# Designing a nanobody against a DUF4391 protein

The target is a DUF4391 domain-containing protein from Siminovitchia fortis, and the sequence used here may be just one domain of it. The site is a helical surface that mixes charged, polar and hydrophobic side chains.

Target sequence: FSQTQLYQRLEPFLYLVTRFYFRNSGLFEIKDDEGEIYKLQQEQKKQLDFGEKMELHMKIKRLEQQITSKLEKIKELC

Starting nanobody (VHH): QVQLVESGGGLVQAGGSLTLSCVASGRAFSLYNVGWFRQAPGKEREFVAAITGGDGSTNYADSVKGRFTISRDDAKNTVYLQMNSLKPEETAVYYCAARLSGFGLTEPEFYSYWGQGTQVTVSS

Backbone model:
Amino acid sequence: FSQTQLYQRLEPFLYLVTRFYFRNSGLFEIKDDEGEIYKLQQEQKKQLDFGEKMELHMKIKRLEQQITSKLEKIKELC
Amino acid sequence: QVQLVESGGGLVQAGGSLTLSCVASGRAFSLYNVGWFRQAPGKEREFVAAITGGDGSTNYADSVKGRFTISRDDAKNTVYLQMNSLKPEETAVYYCAARLSGFGLTEPEFYSYWGQGTQVTVSS
Repeated sequence: FSQTQLYQRLEPFLYLVTRFYFRNSGLFEIKDDEGEIYKLQQEQKKQLDFGEKMELHMKIKRLEQQITSKLEKIKELC
Repeated sequence: QVQLVESGGGLVQAGGSLTLSCVASGRAFSLYNVGWFRQAPGKEREFVAAITGGDGSTNYADSVKGRFTISRDDAKNTVYLQMNSLKPEETAVYYCAARLSGFGLTEPEFYSYWGQGTQVTVSS
């Protein structure tokens, strides 16, 4: 096989592997963000102070927005 | 990021029972705190019950304590409201709502996701 013929035979599989990798990496980041939300939820339950509860609320909201953005990016790869 | 659909409403005699279901679609439902709210004609939406994500802690309005039970089945993405000993004044549209933060679980204005509601009518 010439290098060009070998590339043409492998390019479809390389594309599939690359696309699968980026989708899985994006899903992994979302799972990490979900884990961080869980940690913040547990800390929020412990807090009695209104200001600290609100700060944690805003951090949770920010992570929710990040997950939404990452999910939209993953949909674009499909 | 979550869509909610209520079901189980209907007509029931006073003293009767109903079970409402709230089925969710979306990721990581187990993280969501879920509240039930109700709205009678001409009245404001009022808190009924809530269940937290994770540990499943529950909170009830004083008017329903001992008669209503909220529960969740995360494998089915569903929250239930068991309503026993129903009274005519509990006639209302019942809504489920969801949010990730645990701040202000009894306040409807803090919930981001809402179902369309299911009618419960309690006849005397």

Residues are numbered sequentially along each chain, not by an antibody scheme. All structures and binding outcomes here are computed predictions, not measurements. Each design makes one replacement in the current lead, the best design so far, and is compared with it. The starting nanobody is the first lead.

## Design 1

What does F103Y, in the binder's CDR3, do?

Predicted binding is far weaker, so the starting nanobody remains the current lead. Phe103 rests against the target's Phe50, Lys53 and Met54. Tyrosine adds only a hydroxyl, yet the variant finds no reliable pose, leaving no new contacts to explain the loss.

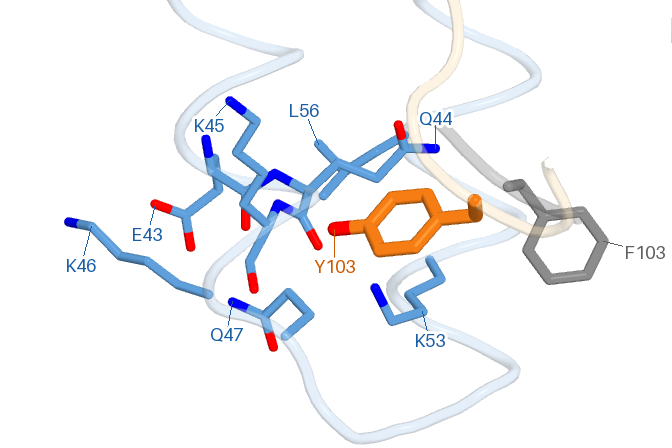
F103Y overlaid on the earlier pose near target Gln44 and Lys53, with the old side chain gray, the new one orange and target residues blue. These views use one predicted model apiece and draw its polar contacts as dashes; the description keeps to bonds found in a majority of the models.

## Design 2

How does S101Y, also in CDR3, fare?

It greatly weakens predicted binding and is dropped. Ser101 hydrogen-bonds to the target's Gln44 and His57 and sits against His57. The tyrosine variant cannot be placed with confidence, perhaps because its ring is too large for that spot.

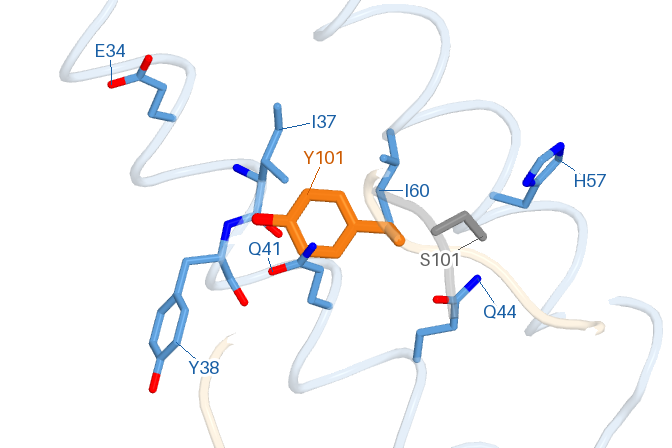
S101Y overlaid on the earlier pose near target Gln44, His57 and Ile60.

## Design 3

What follows from A28H in CDR1?

Binding is predicted to be much weaker, and the current lead stands. The methyl group of Ala28 lies against the target's Glu34. With histidine, no dependable pose emerges, which may mean there is little room for a ring.

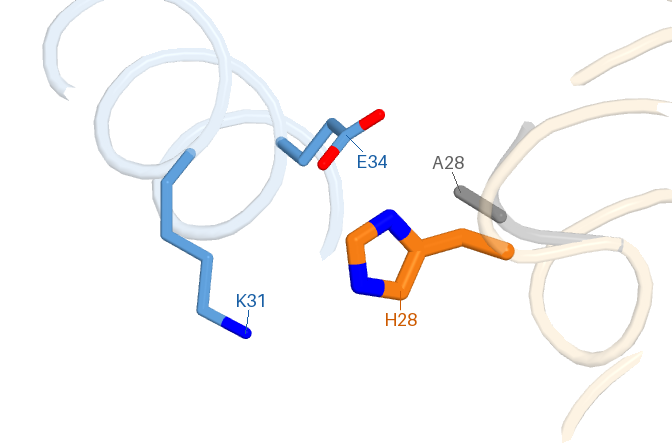
A28H with target Lys31 and Glu34.

## Design 4

What happens with Y32W in CDR1?

Predicted binding is stronger, and this design becomes the current lead. Both the old tyrosine and the new tryptophan only graze the target's Glu64, so their own contacts do not explain the gain. Elsewhere, the binder's Gly53 gains a backbone hydrogen bond to target Lys45, while its Tyr113 stops packing against Glu64 but keeps a hydrogen bond to it. The larger ring may act indirectly, by adjusting how the loops sit.

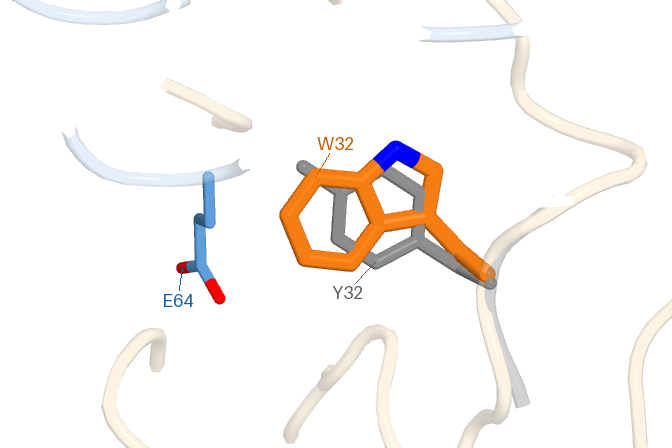
Y32W with target Glu64.

## Design 5

How does F103Y fare with Trp32 in the binder?

Predicted binding is again far weaker, and Phe103 stays. In the current lead, its ring touches the target's His57 as well as Phe50, Lys53 and Met54. The tyrosine variant has no trustworthy pose, so the cause remains unclear.

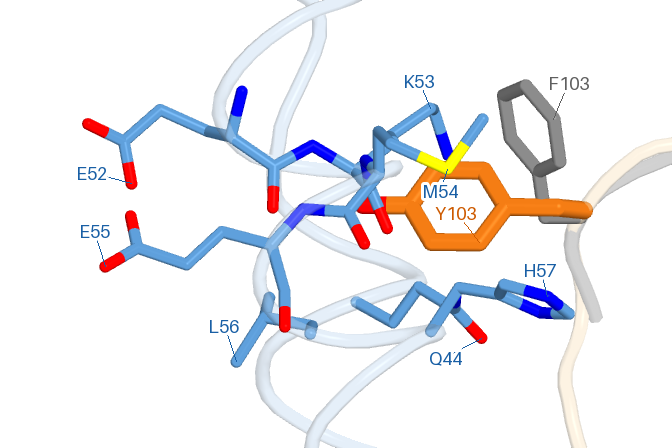
F103Y overlaid on the earlier pose near target Lys53, Met54 and His57.

## Design 6

What is the effect of A28V in CDR1?

The replacement weakens predicted binding and is set aside. Valine lies against the target's Glu34 just as alanine does, so no lost contact accounts for this. Together with the histidine result, it suggests that this position prefers a small side chain.

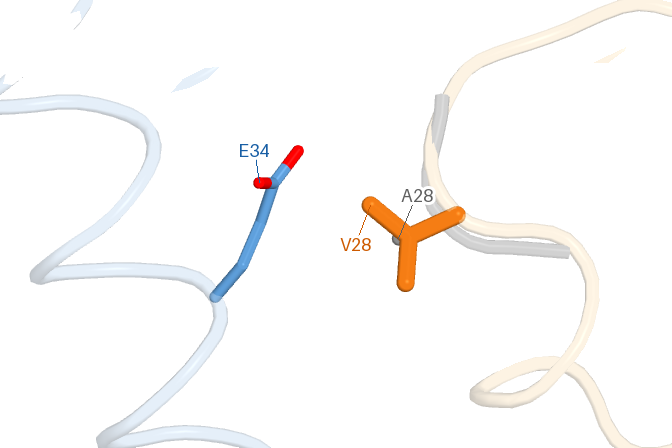
A28V with target Glu34.

## Design 7

What does Y113M, at the end of CDR3, change?

Much weaker binding is predicted, so the current lead keeps Tyr113. That tyrosine hydrogen-bonds to the target's Glu64, and the methionine variant has no credible pose. Methionine lacks both the hydroxyl and the ring, and the loss of either could be responsible.

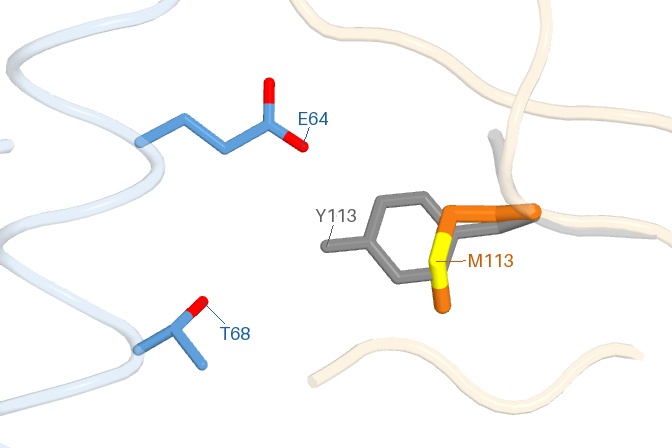
Y113M overlaid on the earlier pose near target Glu64 and Thr68.

## Design 8

How does G53S in CDR2 compare?

Predicted binding is about the same, and the replacement is not kept. Serine preserves the glycine's backbone hydrogen bond to the target's Lys45 and adds a hydrogen bond to Gln41. A new bond need not bring a net gain, since polar groups give up bonds with water to form it.

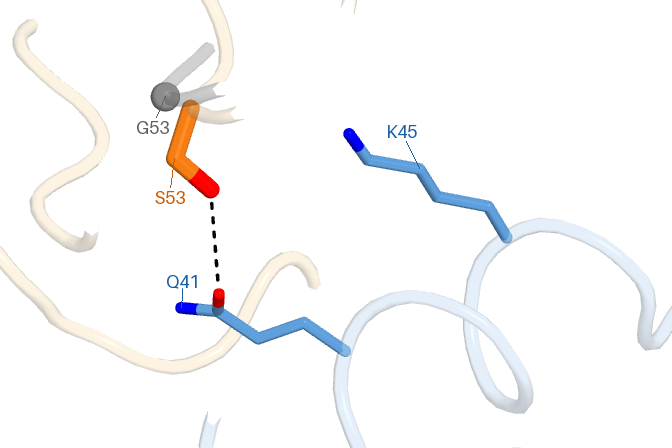
G53S with target Gln41 and Lys45.

## Design 9

What comes of L31Y in CDR1?

Predicted binding becomes far weaker, and leucine is retained. Leu31 nestles against the target's Glu34 and Tyr38 and makes a backbone hydrogen bond to Gln41. The variant's placement is uncertain. A longer, rigid tyrosine may fit poorly here and disturb that backbone bond too.

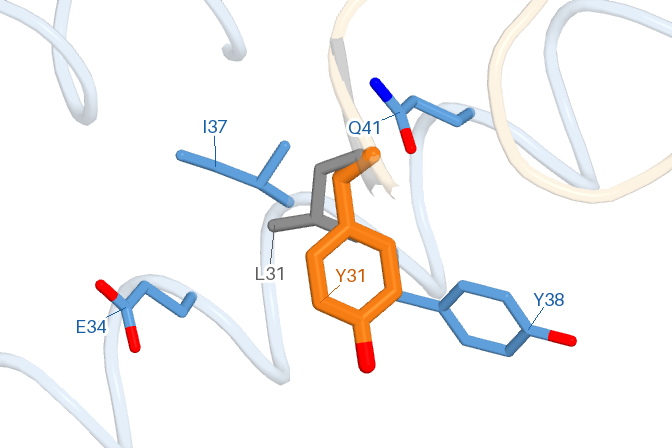
L31Y overlaid on the earlier pose near target Glu34, Tyr38 and Gln41.

## Design 10

What does S112D in CDR3 do?

It makes predicted binding much weaker and is discarded. Ser112 only brushes the target's Lys61. An aspartate might seem a good partner for that lysine, but it ends up close to the target's Glu64. Repulsion between the negative charges is the likely cause.

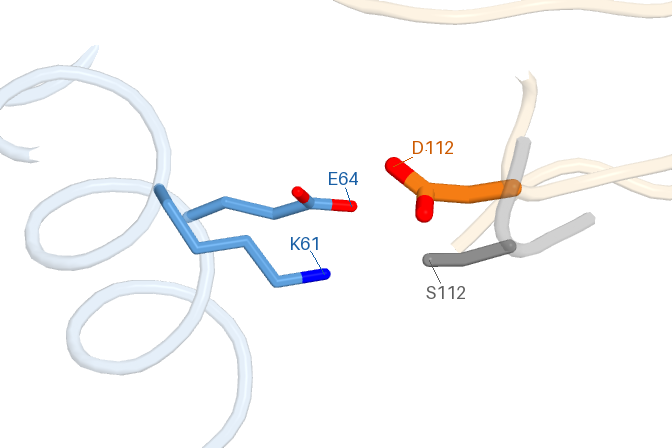
S112D with target Lys61 and Glu64.

## Design 11

How does the binder respond to S101R in CDR3?

The prediction is for far weaker binding, so the current lead is unchanged. Ser101 hydrogen-bonds to the target's Gln44 and His57 while tucked against His57 and Ile60. The arginine variant settles into no convincing pose. Arginine, like tyrosine, can form hydrogen bonds, so size is the more plausible problem.

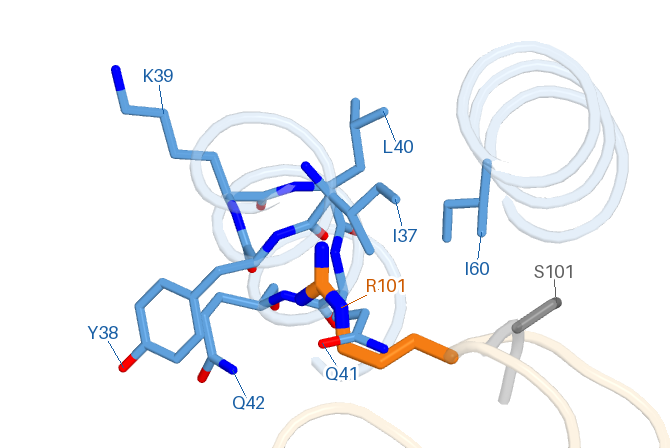
S101R overlaid on the earlier pose near target Ile37, Gln41 and Ile60.

## Design 12

What is the result of R99T in CDR3?

Binding is predicted to be stronger, and the design takes over as the current lead, carrying both Y32W and R99T. Arg99 hydrogen-bonds to the target's His57, whereas threonine makes no lasting contact with the target. The binder's Phe110 now lies against His57, and its Ser112 gains a hydrogen bond to target Glu64 as Tyr113 loses its own. Removing the long arginine may let CDR3 settle into a better fit.

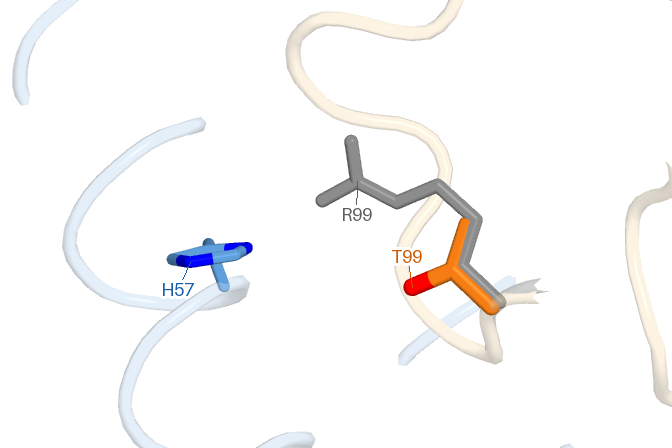
R99T with target His57.

## Design 13

What does G102L in CDR3 bring?

Predicted binding is essentially unchanged, so glycine stays. Leucine keeps the backbone hydrogen bond from this position to the target's Gln44 and adds packing against Gln44 and Lys45. There is evidently room for a side chain, though covering these polar residues seems to earn little.

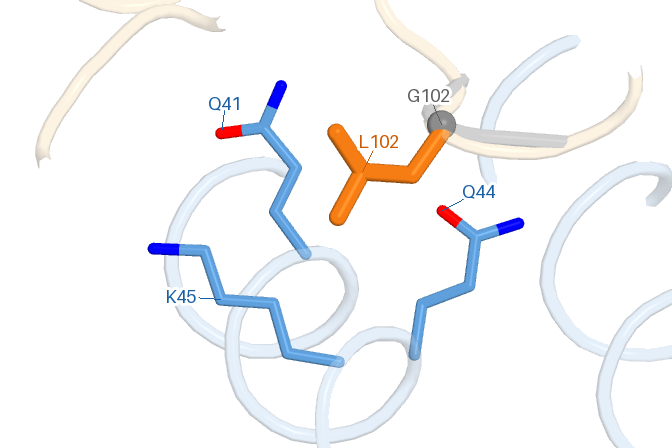
G102L with target Gln44 and Lys45.

## Design 14

How does S101I in CDR3 turn out?

Far weaker binding is predicted, and serine is kept. Ser101 still bonds to the target's Gln44 and His57 and touches Ile60, while the isoleucine variant yields no reliable pose. Isoleucine is bulkier and has no hydroxyl. Aromatic, charged and aliphatic replacements all point to a tight site suited to a small polar residue.

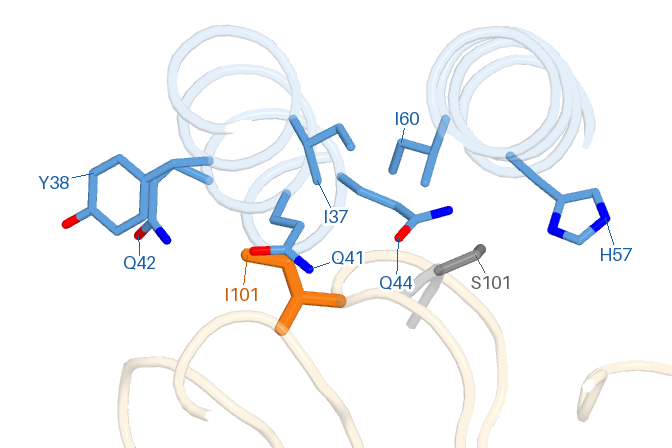
S101I overlaid on the earlier pose near target Gln44, His57 and Ile60.

## Design 15

What does F103Y do with both Trp32 and Thr99 in the binder?

This time predicted binding holds about level, and the current lead stays. Tyrosine meets the same target residues as phenylalanine: Phe50, Lys53, Met54 and His57. The hydroxyl can therefore be accommodated. Only R99T separates this design from design 5, so that replacement may make the interface more tolerant, though the contacts do not show how.

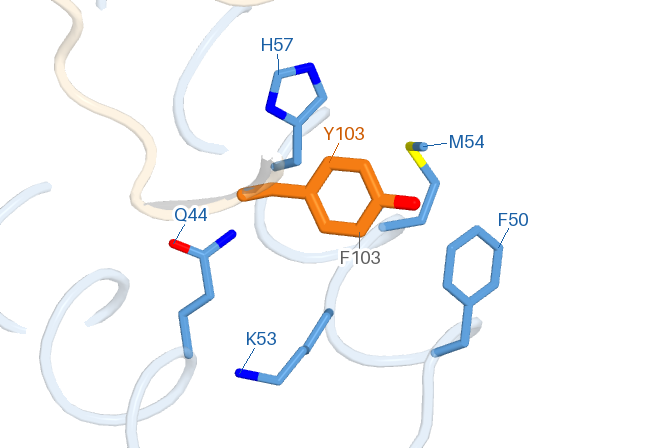
F103Y with target Phe50, Lys53, Met54 and His57.

## Design 16

What happens with G102D in CDR3?

There is little change in predicted binding, and the replacement is not adopted. Aspartate retains the glycine's backbone hydrogen bond to the target's Gln44, leans against that residue and forms a salt bridge with Lys53. As with leucine, the extra contacts bring no clear gain, suggesting that the backbone matters most here.

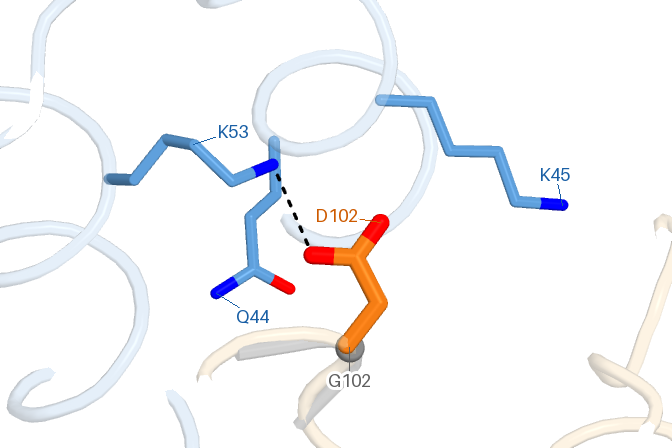
G102D with target Gln44 and Lys53.

## What this target wants from a binder

The best design overall is design 12, which carries Y32W and R99T. Its predicted binding is far stronger than the starting nanobody's, and its modelled interface is moderately confident.

Final sequence: QVQLVESGGGLVQAGGSLTLSCVASGRAFSLWNVGWFRQAPGKEREFVAAITGGDGSTNYADSVKGRFTISRDDAKNTVYLQMNSLKPEETAVYYCAATLSGFGLTEPEFYSYWGQGTQVTVSS

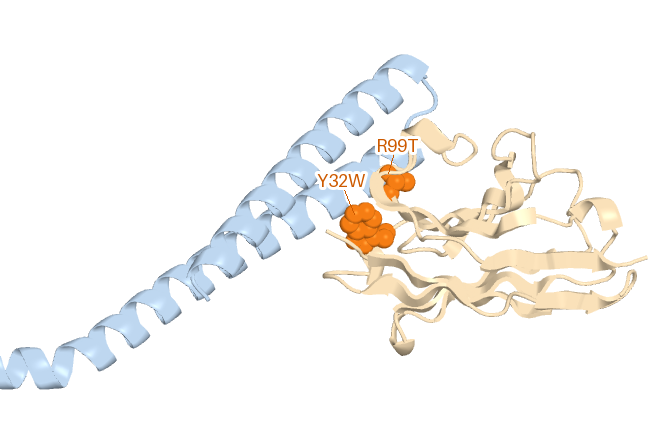
The final complex, with the target pale blue, the binder pale orange and the side chains changed by Y32W and R99T as orange spheres.

In CDR3, the predictions favor a small polar serine at 101, bonding to the target's Gln44 and His57, and an aromatic ring at 103 against Phe50, Lys53, Met54 and His57. Phenylalanine is the safer ring, since tyrosine matches it only once Thr99 is present. The binder's Phe110 also covers His57, and its neutral Ser112 hydrogen-bonds to the target's Lys61 and Glu64. Position 102 supplies a backbone bond to Gln44 and accepts glycine, leucine or aspartate.

In CDR1, they favor a small alanine at 28 against the target's Glu34, and leucine at 31 against Glu34 and Tyr38. Tryptophan at 32 and threonine at 99 appear to help indirectly, with little target contact of their own.

Other contacts are present but untested. The binder's Arg27 and Asp55 form salt bridges with target Glu34 and Lys45, respectively. Its Leu100 lies against Ile37 and Glu64 with a backbone bond to Gln41, and its framework Gln1 reaches the target from Glu64 to Leu71.

The predictions argue against larger side chains at binder positions 28 and 101, tyrosine at 31 and a negative charge at 112. Methionine at 113 also fares poorly, though it is tried only before R99T. Added contacts at 53 and 102 leave predicted binding about the same, so the fit of the loops appears to matter more than simply touching more of the target.